Researcher: The target is a bacterial Imm33 domain-containing immunity protein: MEKKFALTAKQIVPLVESMGYCFATDRITVDATSVGFMYREEPDDPNDSGWRFFSGDETQEYVDDPENTMIYNVNDIANYDHDIIPLLATPPPCAFERQDDDSFGPIDPDFLGEDDD

The starting nanobody, numbered sequentially, is: QVQLQESGGGLVQAGGSLRLSCAASERTSKIAYMGWFRQGPGKEREFAAAIRWSAGRTYYADSVKGRFTISRDNDKNTVYLQMNSLKPDDTAVYYCAAKKFPFTRLYDNPEEYNYWGQGTQVTVSS

Backbone model:
């Protein structure tokens, strides 16, 4: 099934110099919800920015379905939510969660390490 | 693998206070949120309070705001619920819960919590 993206290609303008690709959930690009959580992991691929974007209201089941997440240029996601732009240069590993006052606050990126079960 | 044990429940008169504790057995470094839920007689389990573990940010149900305070002690892997100005409607079994999934808030959705304590009874008499 084809997705109906909230922004057309014509609406995407250059906001961020080439940073490579990222992952984002459909909550952002299809449902036009602001980014609520973002993290950057060490990339394996020189074209991967390491950034992963979430609206922050996805259930775990939603995120676990690979159909709900796609690859984008980082610039694409910046067009959906300008608030991410000041954070994009932050080196990995890092994570940020949007707060009730709409600002992002840092989150310990410890979840990127090995599971301690 | 995280085991949660609540304590501090009991019988208290209206207007009184109780402090609940929830000790985690180990390995809380991967926990995104710790939360307190409660279930009153004949009611569905409902959200009371949550804390974003690494950041210390707190969230409350409207019914408890200003009366309940959630806090943590990182050194003891323990979360607390200070309950003041208790009302008979606060009578419930209180459950501690831990949410691992770090990418979403959903701190008030019990289906998003992975680990649950056994519950501790709080009874508020008039």
């Amino acid at each position: 099934m084809e997705k109906k993206f909230a922004l057309t290609a014509k609406q995407i303008v250059p906001l961020v110099e080439s940073m490579g690709y990222c992952f984002a959930t459909d909550r952002i690009t299809v449902d036009a919800t602001s980014v609520g959580f973002m993290y950057r992991e060490e990339p394996d691929d020189p074209n991967d920015s390491g950034w992963r974007f979430f609206s922050g209201d996805e259930t775990q089941e939603y995120v676990d379905d690979p159909e709900n997440t796609m690859i984008y240029n980082v610039n694409d996601i910046a067009n959906y939510d300008h608030d991410i732009i000041p954070l994009l240069a932050t080196p990995p590993p890092c994570a940020f969660e949007r707060q009730d006052d709409d600002s992002f606050g840092p989150i310990d990126p410890d979840f990127l390490g090995e599971d301690d079960d | 693998q995280v085991q949660l044990q609540e304590s501090g429940g009991g019988l208290v008169q209206a207007g009184g206070s109780l402090r609940l504790s929830c000790a985690a057995s180990e390995r809380t470094s991967k926990i995104a949120y710790m939360g307190w839920f409660r279930q009153g007689p004949g009611k569905e389990r409902e959200f009371a309070a949550a804390i974003r573990w690494s950041a210390g940010r707190t969230y409350y149900a409207d019914s408890v705001k200003g009366r309940f305070t959630i806090s943590r002690d990182n050194d003891k892997n323990t979360v607390y619920l200070q309950m003041n100005s208790l009302k008979p409607d606060d009578t419930a079994v209180y459950y501690c819960a831990a949410k691992k999934f770090p990418f979403t808030r959903l701190y008030d959705n019990p289906e998003e919590y992975n680990y649950w304590g056994q519950g501790t009874q709080v009874t508020v008499s008039s």

Where do they meet?

Modeller: The binder's CDR3 lies across the target's aromatic F37, Y39, F54 and F111 and its G56 to Q60 stretch. CDR2 sits by target E97, Q99 and I107, and CDR1 reaches the acidic tail. All structures and binding outcomes here are computed, not measured.

Researcher: Is the binder improved by S29K, R52N and P102F together?

Modeller: It appears not; predicted binding worsens sharply, with no reliable pose. Originally, CDR1's S29 hydrogen-bonds to target D116, CDR2's R52 forms a salt bridge with target E97, and CDR3's P102 rests on target F111. No single mutation can be blamed.

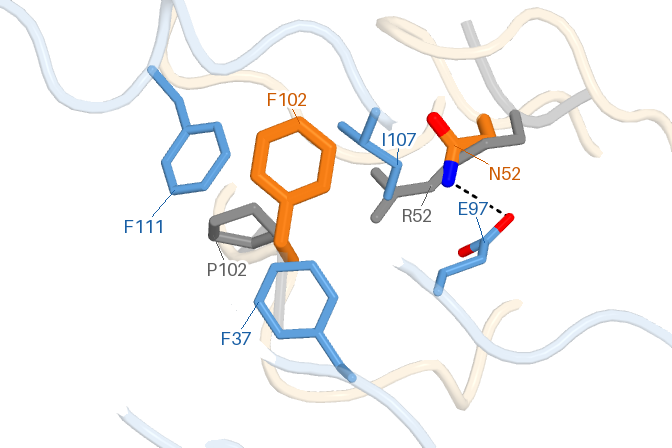
P102F and R52N near target F37, E97, I107 and F111, with old side chains gray, new ones orange and target residues blue. Here and below, any dashes link polar atoms that lie close in one sampled model; only those that persist from model to model count as bonds in the text.

Researcher: What's the likely effect of F103L?

Modeller: Likely a large loss in binding, and the complex becomes uncertain. In CDR3, F103 nestles against target F37, Y39, F54 and F111. Leucine is smaller and has no ring, so it probably fills that space less well.

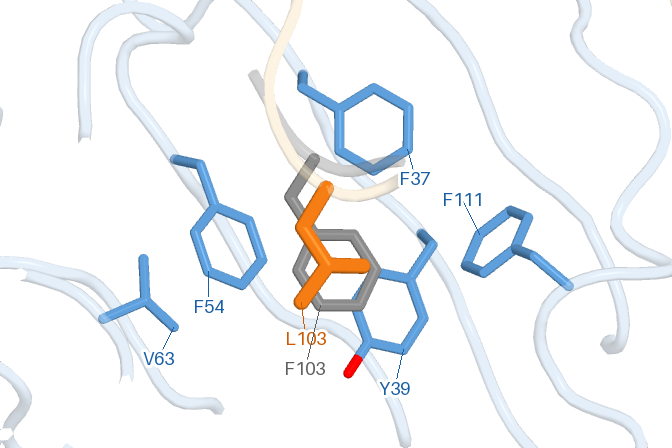
F103L beside target F37, Y39, F54 and F111.

Researcher: Do K30N and F103M make a better or worse binder?

Modeller: A much worse one, by prediction, with no dependable placement. In CDR1, K30 hydrogen-bonds to the backbone of target D110, G113 and E114. Asparagine is shorter and uncharged, while methionine again removes the ring at 103. Either could matter.

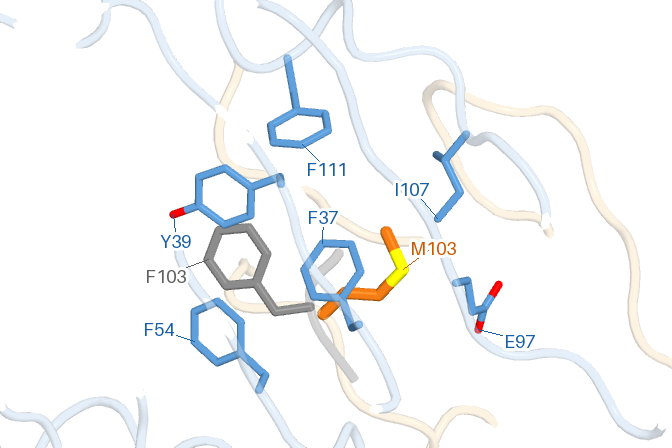
F103M beside target F37, Y39, F54 and F111.

Researcher: True or false: R105W strengthens binding.

Modeller: False; predicted binding gets far weaker, and no clear pose emerges. CDR3's R105 forms a salt bridge with target D100, lies against E97 and hydrogen-bonds to the R98 backbone. Bulky, neutral tryptophan presumably suits this acidic spot poorly.

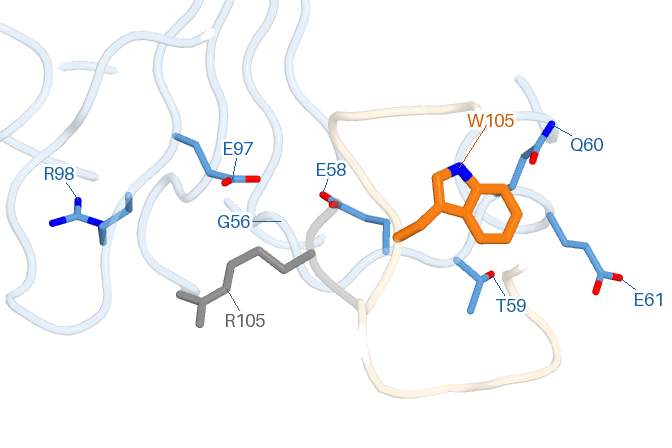
R105W, laid onto the earlier design's pose, near target G56, E97 and R98.

Researcher: Is the variant with Y59H, P102W and L106Y expected to keep, gain or lose binding?

Modeller: Likely to lose it badly, without a credible pose. CDR2's Y59 only grazes the target, but P102 rests on target F111 and CDR3's L106 on target D57 and T59. Two larger rings may crowd CDR3, though the effects are inseparable.

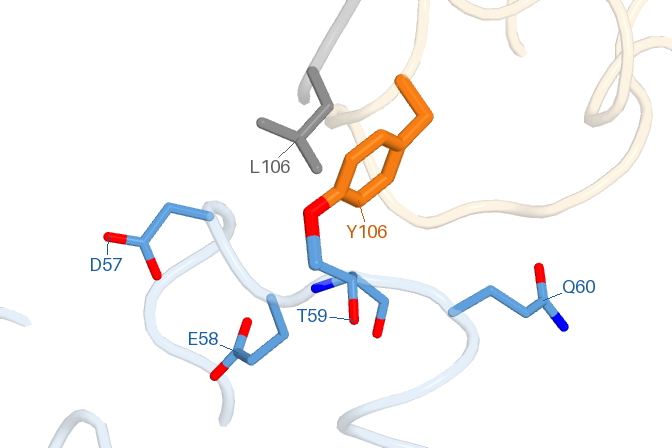
L106Y beside target D57, E58, T59 and Q60.

Researcher: Is the binder improved by R27K with R57Y?

Modeller: It appears so, and this becomes the best design so far. In CDR1, position 27 makes no lasting contact either way. In CDR2, R57 engages only target Q99, whereas tyrosine lies across Q99, G105 and I107 and hydrogen-bonds to the P106 backbone. Binder Y59 also gains a hydrogen bond to target Q99. The ring's broader coverage is a plausible cause, but it isn't isolated.

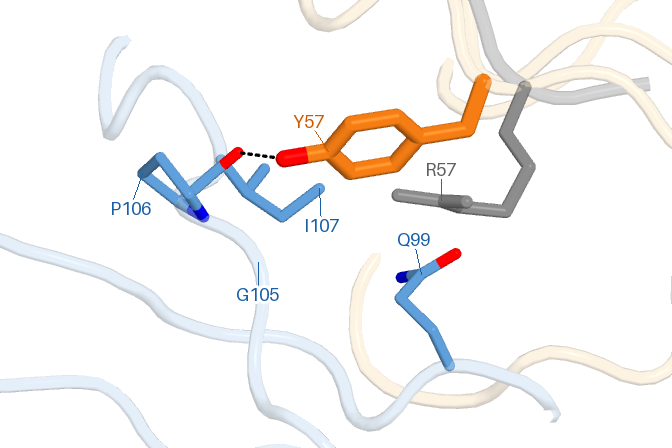
R57Y beside target Q99, G105, P106 and I107.

Researcher: What's the likely effect of adding F101Y?

Modeller: Likely a loss in binding. CDR3's F101 touches target Q60 and V63, but tyrosine keeps only Q60, and binder Y59 loses its new hydrogen bond. The hydroxyl may be unwelcome near the nonpolar valine. Phenylalanine stays.

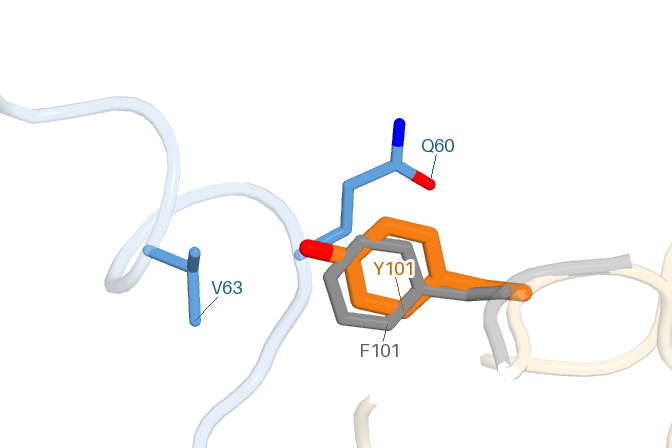
F101Y beside target Q60 and V63.

Researcher: Does K99L make a better or worse binder?

Modeller: A better one, by prediction, so it carries forward. Neither residue steadily touches the target from this CDR3 position. However, binder F101 gains contact with target T59, and binder T104 switches its hydrogen bond from the target's E58 backbone to G56. The benefit may come indirectly through loop shape.

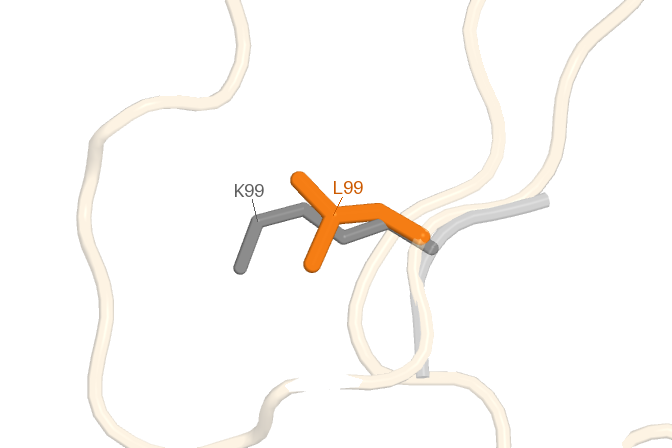
K99L, with no target residue close enough to be drawn.

Researcher: True or false: Y57R, P102M and F103Y together strengthen binding.

Modeller: False; predicted binding is essentially unchanged, so the best design so far stands. R57 now forms a salt bridge with target E97 but lacks tyrosine's contact with I107. M102 still touches target F111, and Y103 meets all four target aromatics. These residues seem tolerated together, though gains and losses could cancel.

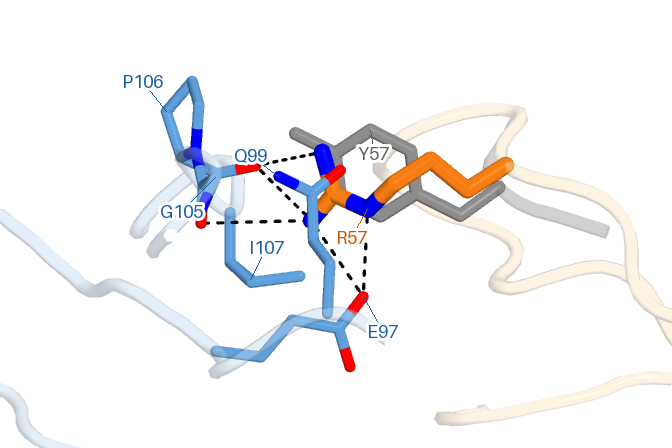
Y57R beside target E97, Q99, G105, P106 and I107.

Researcher: Is R52S expected to keep, gain or lose binding?

Modeller: Likely to lose much of it. R52 pairs with target E97 and leans on I107, while serine hardly reaches either. Arginine's length and positive charge both appear useful.

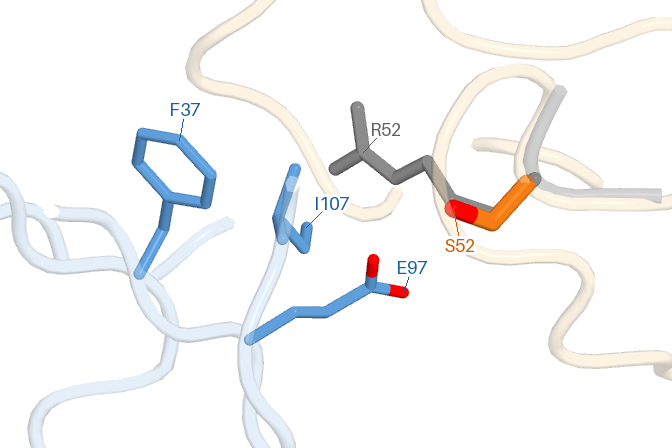
R52S near target F37, E97 and I107.

Researcher: Is the binder improved by Y33L, Y59L and P110E?

Modeller: It appears so, and all three are kept. CDR1's Y33 and CDR2's Y59 both hydrogen-bond to target E97, and Y59 also to Q99, yet neither leucine holds a contact. Position 110 in CDR3 stays off the target. Binder A55 newly touches target I107 while Y57 leaves it. These contacts don't explain the predicted gain.

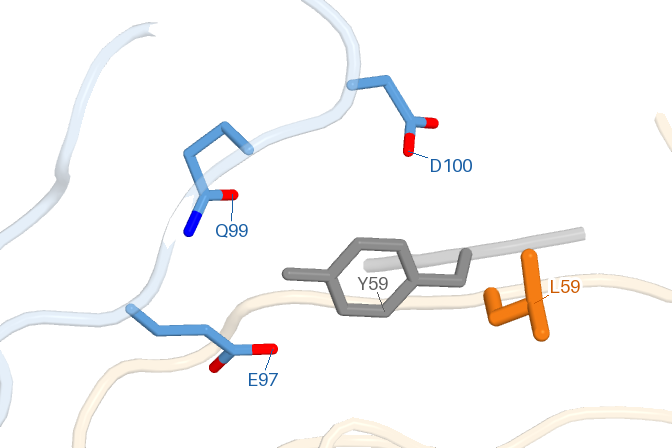
Y59L near target E97, Q99 and D100.

Researcher: What's the likely effect of A55R?

Modeller: Likely a severe loss in binding, with no trustworthy pose. In CDR2, A55 sits against target I107, where a long, charged side chain probably doesn't fit.

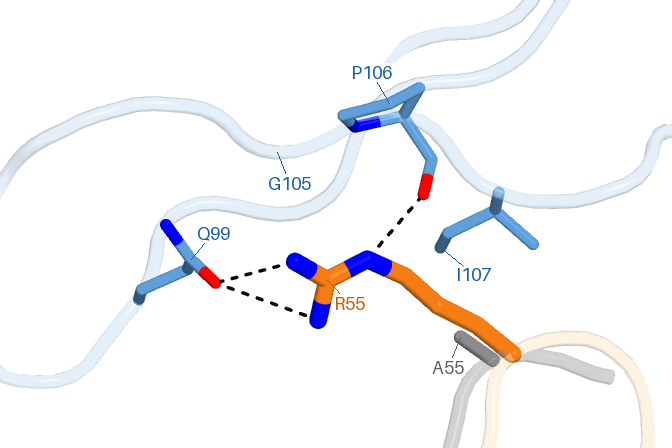
A55R near target Q99, G105, P106 and I107.

Researcher: Do S29T, F101H and R105N make a better or worse binder?

Modeller: A far worse one, by prediction, with its placement unresolved. Beforehand, S29 hydrogen-bonds to target E114, F101 covers target Q60 and V63, and R105 lies along target G36, G56, E97 and R98. Losing arginine is a suspect, given R105W, but the other mutations may contribute.

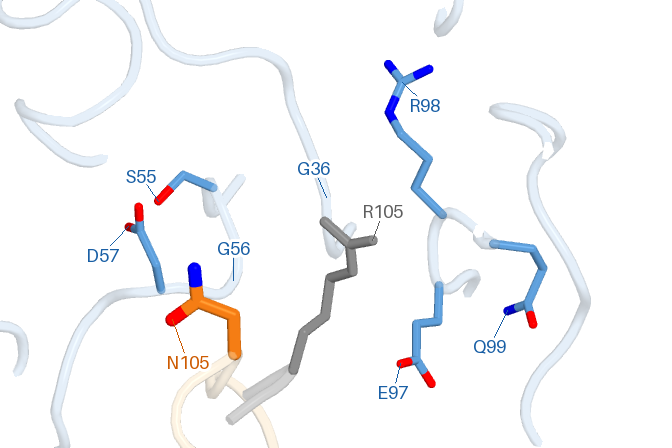
R105N, laid onto the earlier design's pose, near target G36, G56, E97 and R98.

Researcher: True or false: F103L strengthens the best design so far.

Modeller: False; predicted binding weakens, though less drastically than in the starting design. Leucine touches the same four target aromatics, while binder L106 loses target T59 and binder Y57 replaces A55 against target I107. Reaching the same residues apparently doesn't substitute for a ring.

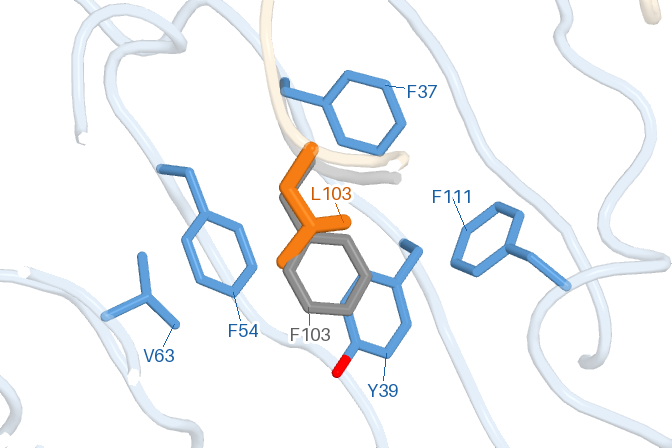
F103L among target F37, Y39, F54, V63 and F111.

Researcher: Is K30E expected to keep, gain or lose binding?

Modeller: Likely to lose it heavily, leaving no convincing pose. K30 now only brushes target F111, G113 and E114, so direct contacts explain little. Glutamate may be repelled by the target's acidic tail.

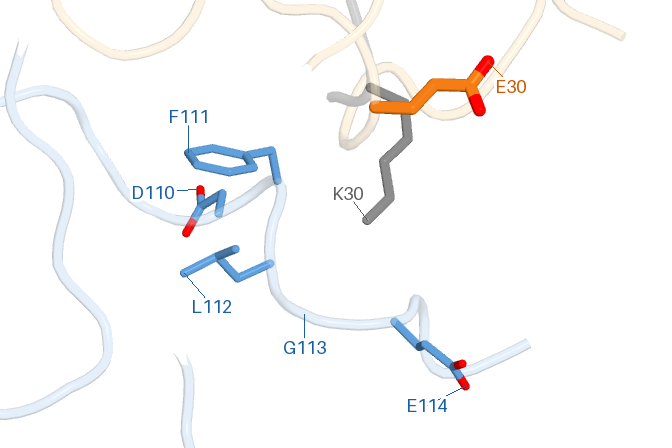
K30E near target D110, F111, G113 and E114.

Researcher: Which design is best overall?

Modeller: The one with R27K, Y33L, R57Y, Y59L, K99L and P110E. It is predicted to bind far better than the start, with a confidently modelled interface: QVQLQESGGGLVQAGGSLRLSCAASEKTSKIALMGWFRQGPGKEREFAAAIRWSAGYTLYADSVKGRFTISRDNDKNTVYLQMNSLKPDDTAVYYCAALKFPFTRLYDNEEEYNYWGQGTQVTVSS

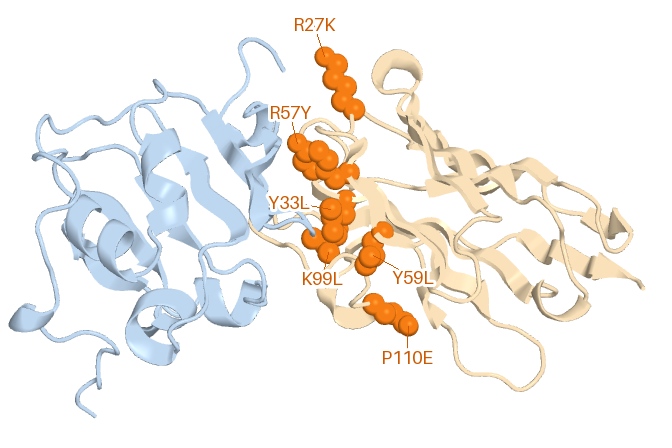
The final complex, with the target pale blue, the binder pale orange and side chains differing from the start as orange spheres.

Researcher: What does this target want from a binder?

Modeller: The predictions favor an aromatic ring at binder position 103 against the target's aromatic cluster, phenylalanine at 101 beside target V63, and arginines at 52 and 105 around target E97. They also favor small alanine at 55 against target I107 and lysine at 30 near the acidic tail. Tyrosine at 57 suits the target's Q99 to P106 surface, although arginine is tolerated there in combination. Binder P102, L106, Y107 and E112 complete the CDR3 contact, and leucine at 99 seems to help indirectly.

The predictions argue against removing the ring at 103, adding a hydroxyl at 101, replacing the arginine at 52 or 105, enlarging 55 or putting negative charge at 30.